# Editing a nanobody against a Sushi domain-containing protein

The starting design is a 121-residue nanobody that sits with all three CDR loops against its target, a Sushi domain-containing protein from Actinomycetota, possibly just one domain of it. Every structure here is modelled, and every effect on binding comes from a computed score rather than an experiment.

Target sequence: MVNRQVKEPTAFTSPSGNVGCHLDASVARCDIRERSWAPPLRPASCEFAYGQGMTLRPGRPAEFVCSGDSALGVGAELGYGDSITAGTLRCESADTGITCRDTKTRHGFTLSRQAYHLF

Starting nanobody: QVQLQESGGGLVQAGGSLRLSCTYSGQYSAGPSGGWFRQAPGKERETVATIRALGYTTQYADAVKGRFTISRDNAKDTVYLEMNSLKPEDTAVYYCASGIVRGGRLEPRNWGQGTQVTVSS

Numbering runs sequentially along each chain, not by an antibody scheme. Residues belong to the nanobody unless marked as the target's.

In CDR1, S29 rests against target E63 and S33 hydrogen-bonds to target D69. In CDR2, R52 forms a salt bridge with the same aspartate, while L54 lies among target H22, R29, S70 and A71. CDR3 covers target F48, G68 and D69 with I100, V101 and R109. Framework residues N74 and D77 hold target R57. Each candidate is compared with the parent, the best design up to that point.

## 1. Candidate L54D

This edit puts an aspartate in CDR2 where leucine contacts target H22, R29, S70 and A71. The candidate is predicted to bind worse and cannot be placed on the target with confidence. A short, charged side chain probably replaces leucine's nonpolar surface poorly, even with a target arginine nearby.

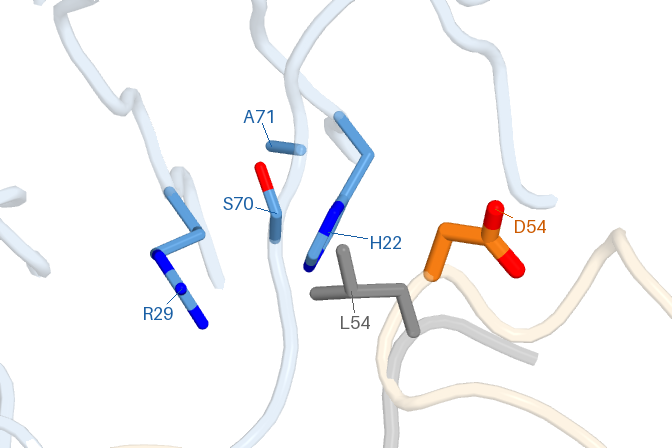
L54D beside target H22, R29, S70 and A71, with the old side chain gray, the new one orange and target residues blue. Dashes in these pictures mark polar contacts in a single prediction; a bond that most other predictions lack is treated as absent in the text.

## 2. Candidate Y28I, R52G

Y28 only grazes target C66, whereas R52 pairs with target D69. Replacing both is predicted to destabilize the complex, and no reliable pose emerges. Removal of the salt bridge is the likelier cause, although the edits are not tested separately.

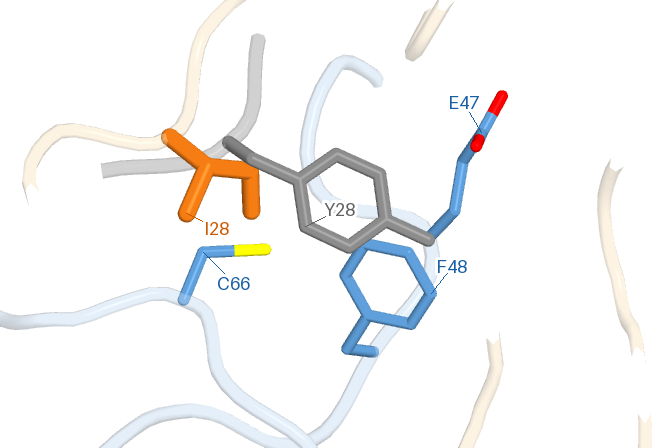
Y28I with target E47, F48 and C66.

## 3. Candidate A30D, V101W

A30 makes glancing contact with target T55. V101 lies against target D69 and shares a backbone hydrogen bond with target G68. The candidate is superior by the score and becomes the parent.

D30 forms a salt bridge with target R29, hydrogen-bonds to target T55 and lies against target T55 and V65. W101 keeps the valine's contacts, and N74 gains a hydrogen bond to target S26. The new charge pair is a plausible source of the gain, but a contribution from tryptophan cannot be excluded.

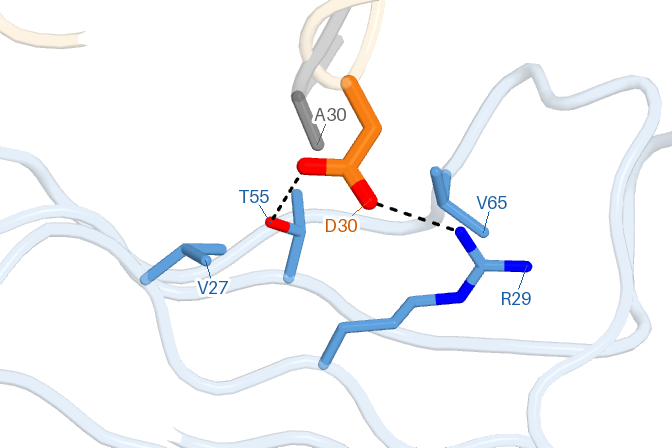
A30D among target V27, R29, T55 and V65.

## 4. Candidate G55L

G55 in CDR2 has no side chain and just brushes target P9 and H22. Leucine here is predicted to stabilize the complex, and the edit is carried forward.

L55 nestles against target P9, T10, A11 and H22, and its backbone hydrogen-bonds to the histidine. Y56 also settles against target H22. Covering this previously unused surface appears to outweigh the loss of the backbone bond between W101 and target G68.

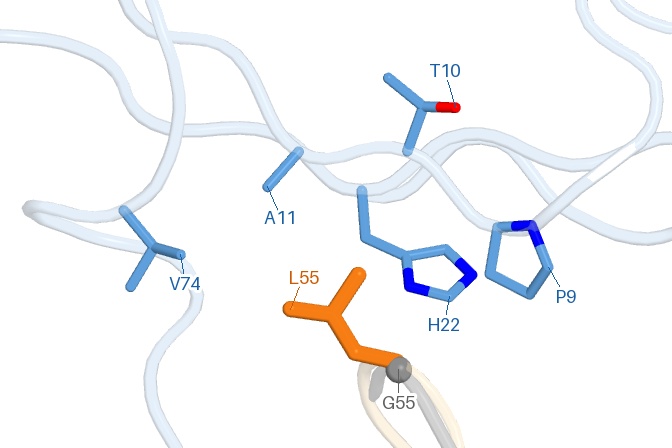
G55L with target P9, T10, A11, H22 and V74.

## 5. Candidate S29N, L54R

S29 touches target E63, and L54 now contacts target H22, D69, S70 and A71. With both replaced, the design is inferior by the score.

N29 adds contacts with target T55 and V65 and hydrogen-bonds to the backbone of target F64 and C66. Q27 and W101 gain hydrogen bonds too. R54, however, retains only target S70 and A71, suggesting that arginine fits the leucine's site poorly.

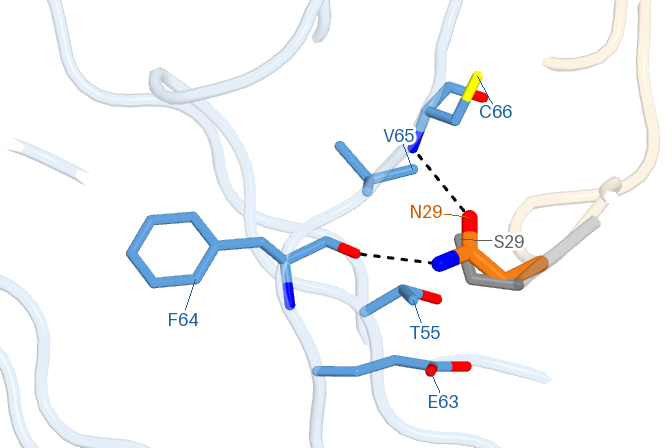
S29N with target T55, E63, F64, V65 and C66.

## 6. Candidate S29N

The serine beside target E63 now becomes asparagine on its own. Predicted binding is essentially unchanged, so the parent stays. N29 contacts target T55 and E63 and hydrogen-bonds to the backbone of target F64, with no net benefit. This points to L54R as the harmful edit in candidate 5.

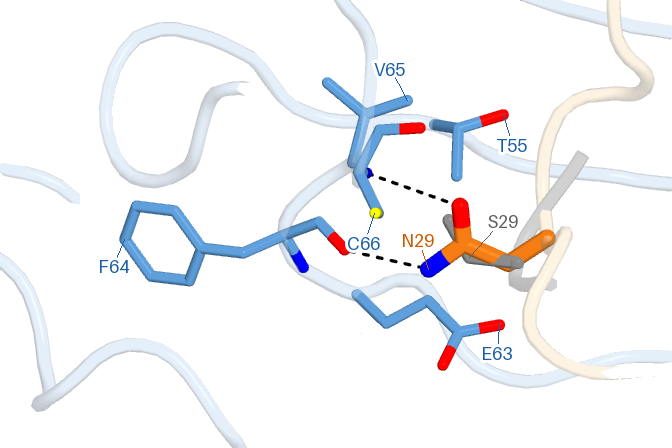
S29N as a single edit, beside target T55, E63 and F64.

## 7. Candidate L54M, Y56H

L54 lies against target H22, D69, S70 and A71. Y56 contacts target P9, H22 and D24 and hydrogen-bonds to target D24 and S26. The two edits together are predicted to weaken binding.

M54 trades target H22 for target R29, while H56 keeps only target P9. N74 also loses its bond to target S26. The stripped contacts at position 56 look the more costly change, though this pair cannot establish that.

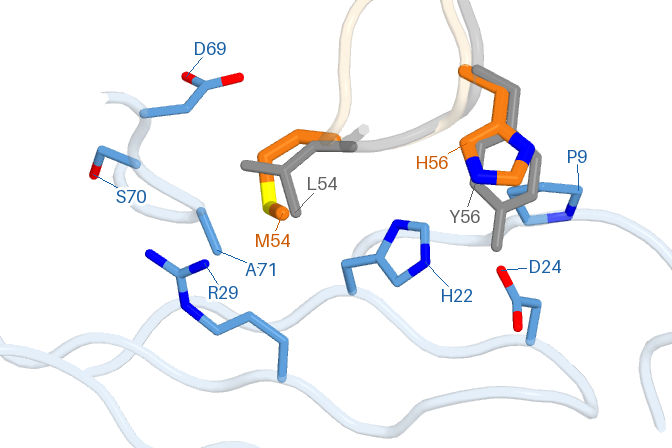
L54M and Y56H with target P9, H22, D24, R29, D69, S70 and A71.

## 8. Candidate Y28I, W101I

Y28 skims target F48 in this parent, and W101 rests on target D69. Changing both to isoleucine leaves the score about level, and neither edit is kept.

I28 has no lasting contact, while I101 touches target D69 and restores the backbone bond to target G68. S29 gains a hydrogen bond to the backbone of target C66, but R52 loses one to that of target S70. Neither aromatic ring seems essential.

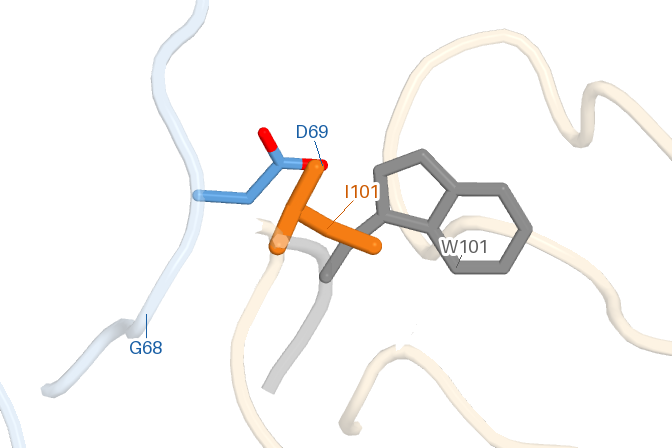
W101I beside target G68 and D69.

## 9. Candidate Y28I, G31L

Both edits fall in CDR1, where Y28 lightly touches target F48 and G31 has no consistent partner. This candidate is predicted to bind better and takes over as the parent.

I28 merely grazes target R60 and E63, and L31 makes no stable contact. S29 gains the bond to the backbone of target C66, but that also appeared in candidate 8 without a net gain. The contacts therefore do not explain the result; an effect on loop shape is possible.

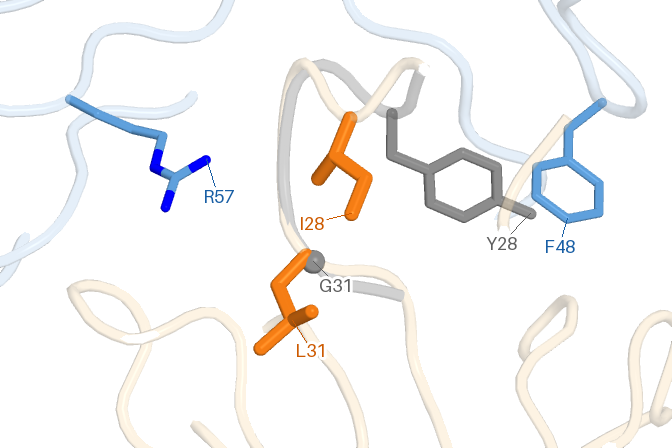
Y28I and G31L with target F48 and R57.

## 10. Candidate I100R

I100 in CDR3 lies against target F48 and G68. Arginine makes no appreciable difference to the score and is not adopted. R100 keeps both contacts, presumably through the nonpolar part of its side chain, and W101 regains its backbone bond to target G68.

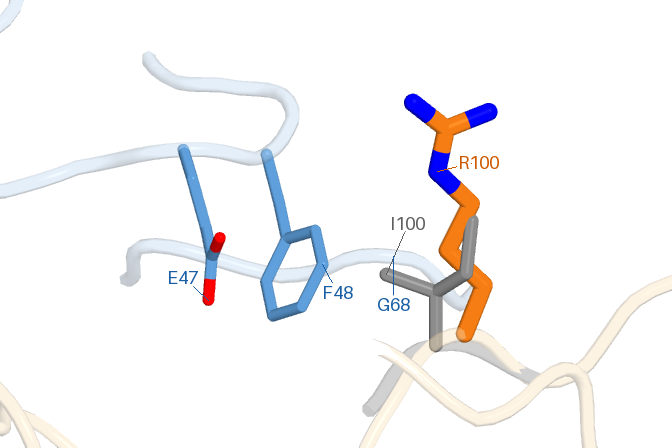
I100R with target E47, F48 and G68.

## 11. Candidate I28P, R52D

I28 sits at the fringe of target R60 and E63. R52 forms the salt bridge to target D69 and hydrogen-bonds to the backbone of target S70. The edits are predicted to destabilize the complex severely.

P28 reaches target C66, but D52 holds no steady contact, and S29, L54 and L55 each lose an interaction. New hydrogen bonds from S33 and W101 to target D69 do not compensate. Losing the arginine, as in candidate 2, is the likely cause, perhaps compounded by repulsion between aspartates or by proline's rigidity.

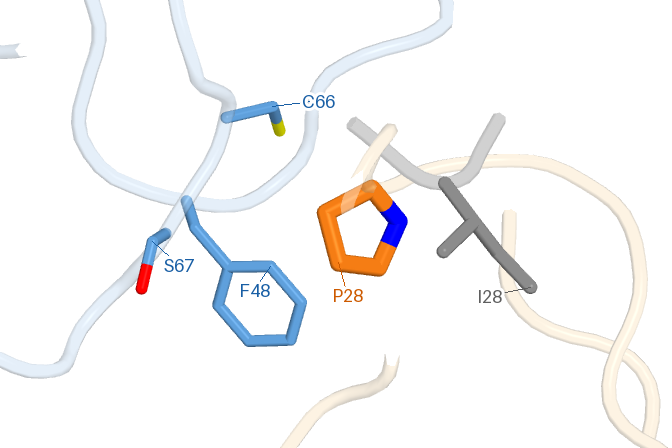
I28P with target F48, C66 and S67, the old binder laid onto the new pose.

## 12. Candidate Y56H

This single edit replaces the tyrosine that contacts target P9, H22 and D24 and hydrogen-bonds to target D24 and S26. The result is far inferior by the score. H56 again touches only target P9, probably because it is too short to reach the tyrosine's polar partners. Y56H could thus account for the loss in candidate 7, leaving L54M unresolved.

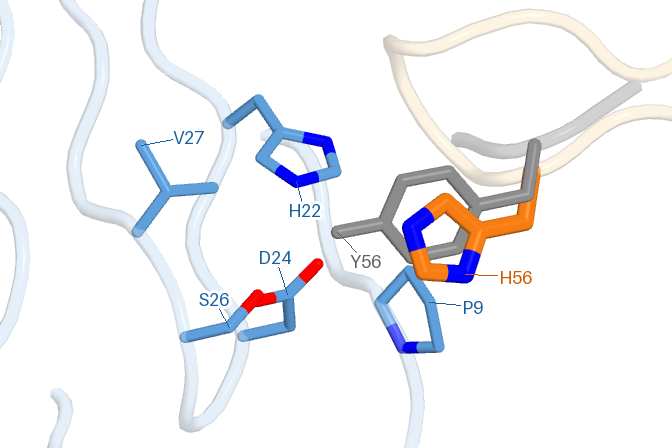
Y56H with target P9, H22, D24, S26 and V27.

## 13. Candidate R105V

R105 in CDR3 has no persistent contact with the target. With valine, predicted binding stays about the same, and the parent is retained. V105 is equally uninvolved, and W101 loses its contact with target D69 at little apparent cost.

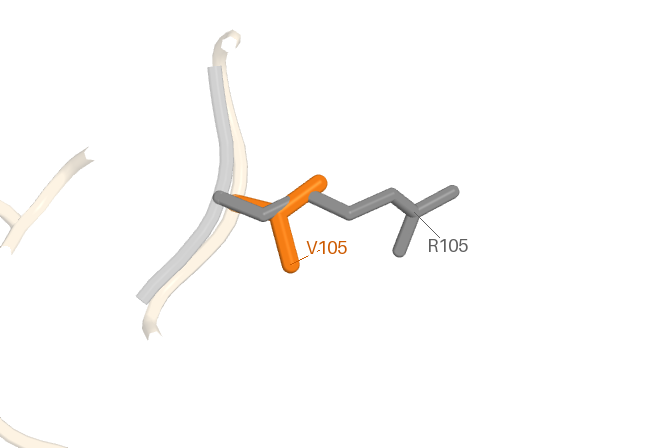
R105V, with no target residue near enough to draw.

## 14. Candidate G99F, R109F

G99 makes marginal contact with target F48, and R109 lies against that ring. With phenylalanine at both positions, the design is predicted to bind much worse.

F99 still only grazes target F48, while F109 contacts target E47 and F48. In CDR2, R52 loses its bond to target S70 and L55 loses target H22. The added bulk may shift the whole nanobody, but the effect cannot be assigned to either edit.

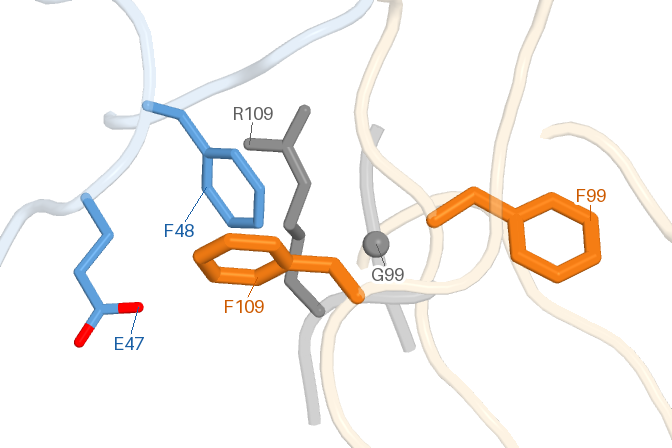
G99F and R109F beside target E47 and F48.

## 15. Candidate E107L

E107 is another CDR3 residue without a regular target partner. The score hardly moves with leucine, so the edit is dropped. L107 also stays clear of the target, leaving its nonpolar surface nothing there to cover.

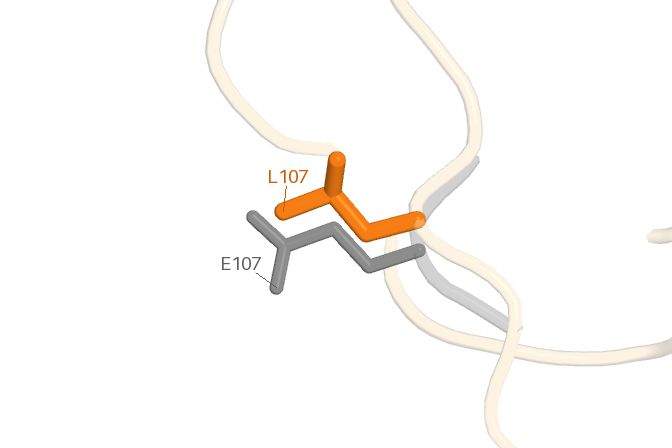
E107L, with no target residue within drawing range.

## 16. Candidate I100R, E107L

This pair replaces I100, which contacts target F48 and G68, and the unengaged E107. The candidate is comparable to the parent by the score and does not replace it. The contacts repeat those of the single edits, and combining two neutral changes reveals no cooperation.

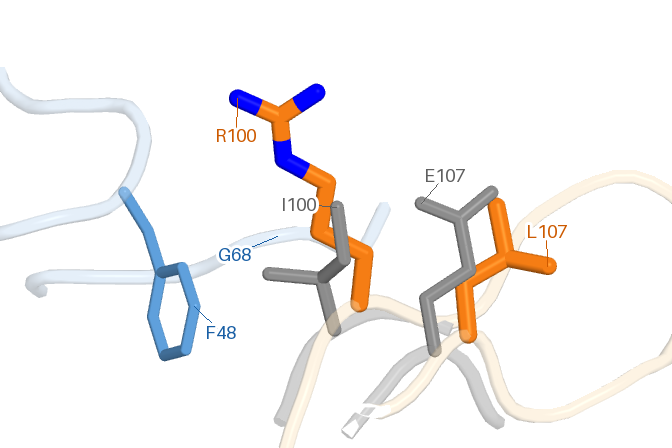
I100R and E107L with target F48 and G68.

## 17. Candidate S29F, Y56F

S29 touches target E63 and hydrogen-bonds to the backbone of target C66. Y56 lies against target P9, H22 and D24 and bonds to target D24 and S26. Two phenylalanines are predicted to destabilize the complex greatly.

F29 contacts only target C66, F56 contacts only target P9, and N110 loses a hydrogen bond to target E47. Each edit removes a hydroxyl. The resemblance to Y56H suggests that the tyrosine's matters, although S29F may share the blame.

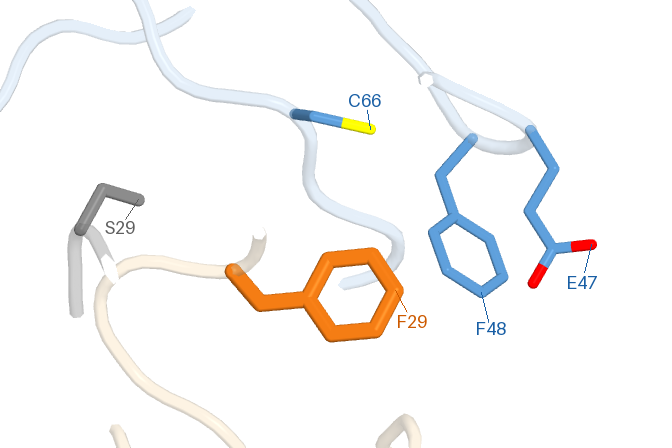
S29F with target E47, F48 and C66, the old binder laid onto the new pose.

## The resulting design

The best design is candidate 9, carrying Y28I, A30D, G31L, G55L and V101W. It is predicted to bind far better than the start, and its interface is modelled with confidence.

Final nanobody: QVQLQESGGGLVQAGGSLRLSCTYSGQISDLPSGGWFRQAPGKERETVATIRALLYTTQYADAVKGRFTISRDNAKDTVYLEMNSLKPEDTAVYYCASGIWRGGRLEPRNWGQGTQVTVSS

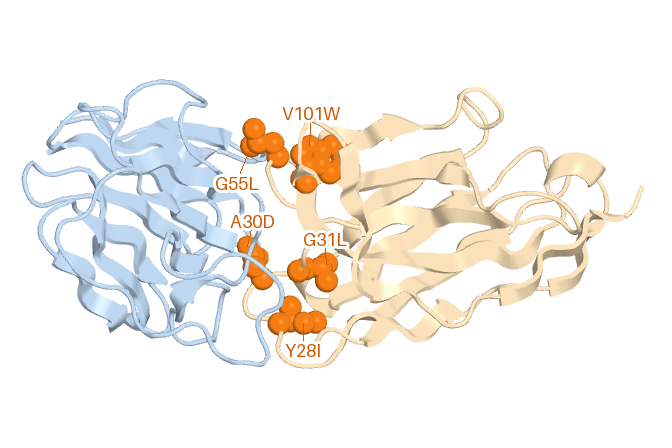
The final complex, target pale blue and nanobody pale orange, with side chains that differ from the start as orange spheres.

## What this target wants

The predictions favor an interface centered on CDR2. Single edits support leucine at 54 against target H22, S70 and A71, leucine at 55 over target P9 through A11, and tyrosine at 56 reaching target D24 and S26. Paired edits suggest arginine at 52 opposite target D69 and aspartate at 30 opposite target R29.

Around this core, the models accept serine or asparagine at 29, isoleucine or arginine at 100, and apparently several nonpolar residues at 101. I28 and L31 help as a pair for unclear reasons. Framework N74 and D77 hold target S26 and R57 but remain untested, while the edits at 105 and 107 make little difference.

The predictions disfavor charge at 54, loss of the arginine at 52, histidine at 56, and paired phenylalanines at 29 and 56 or at 99 and 109.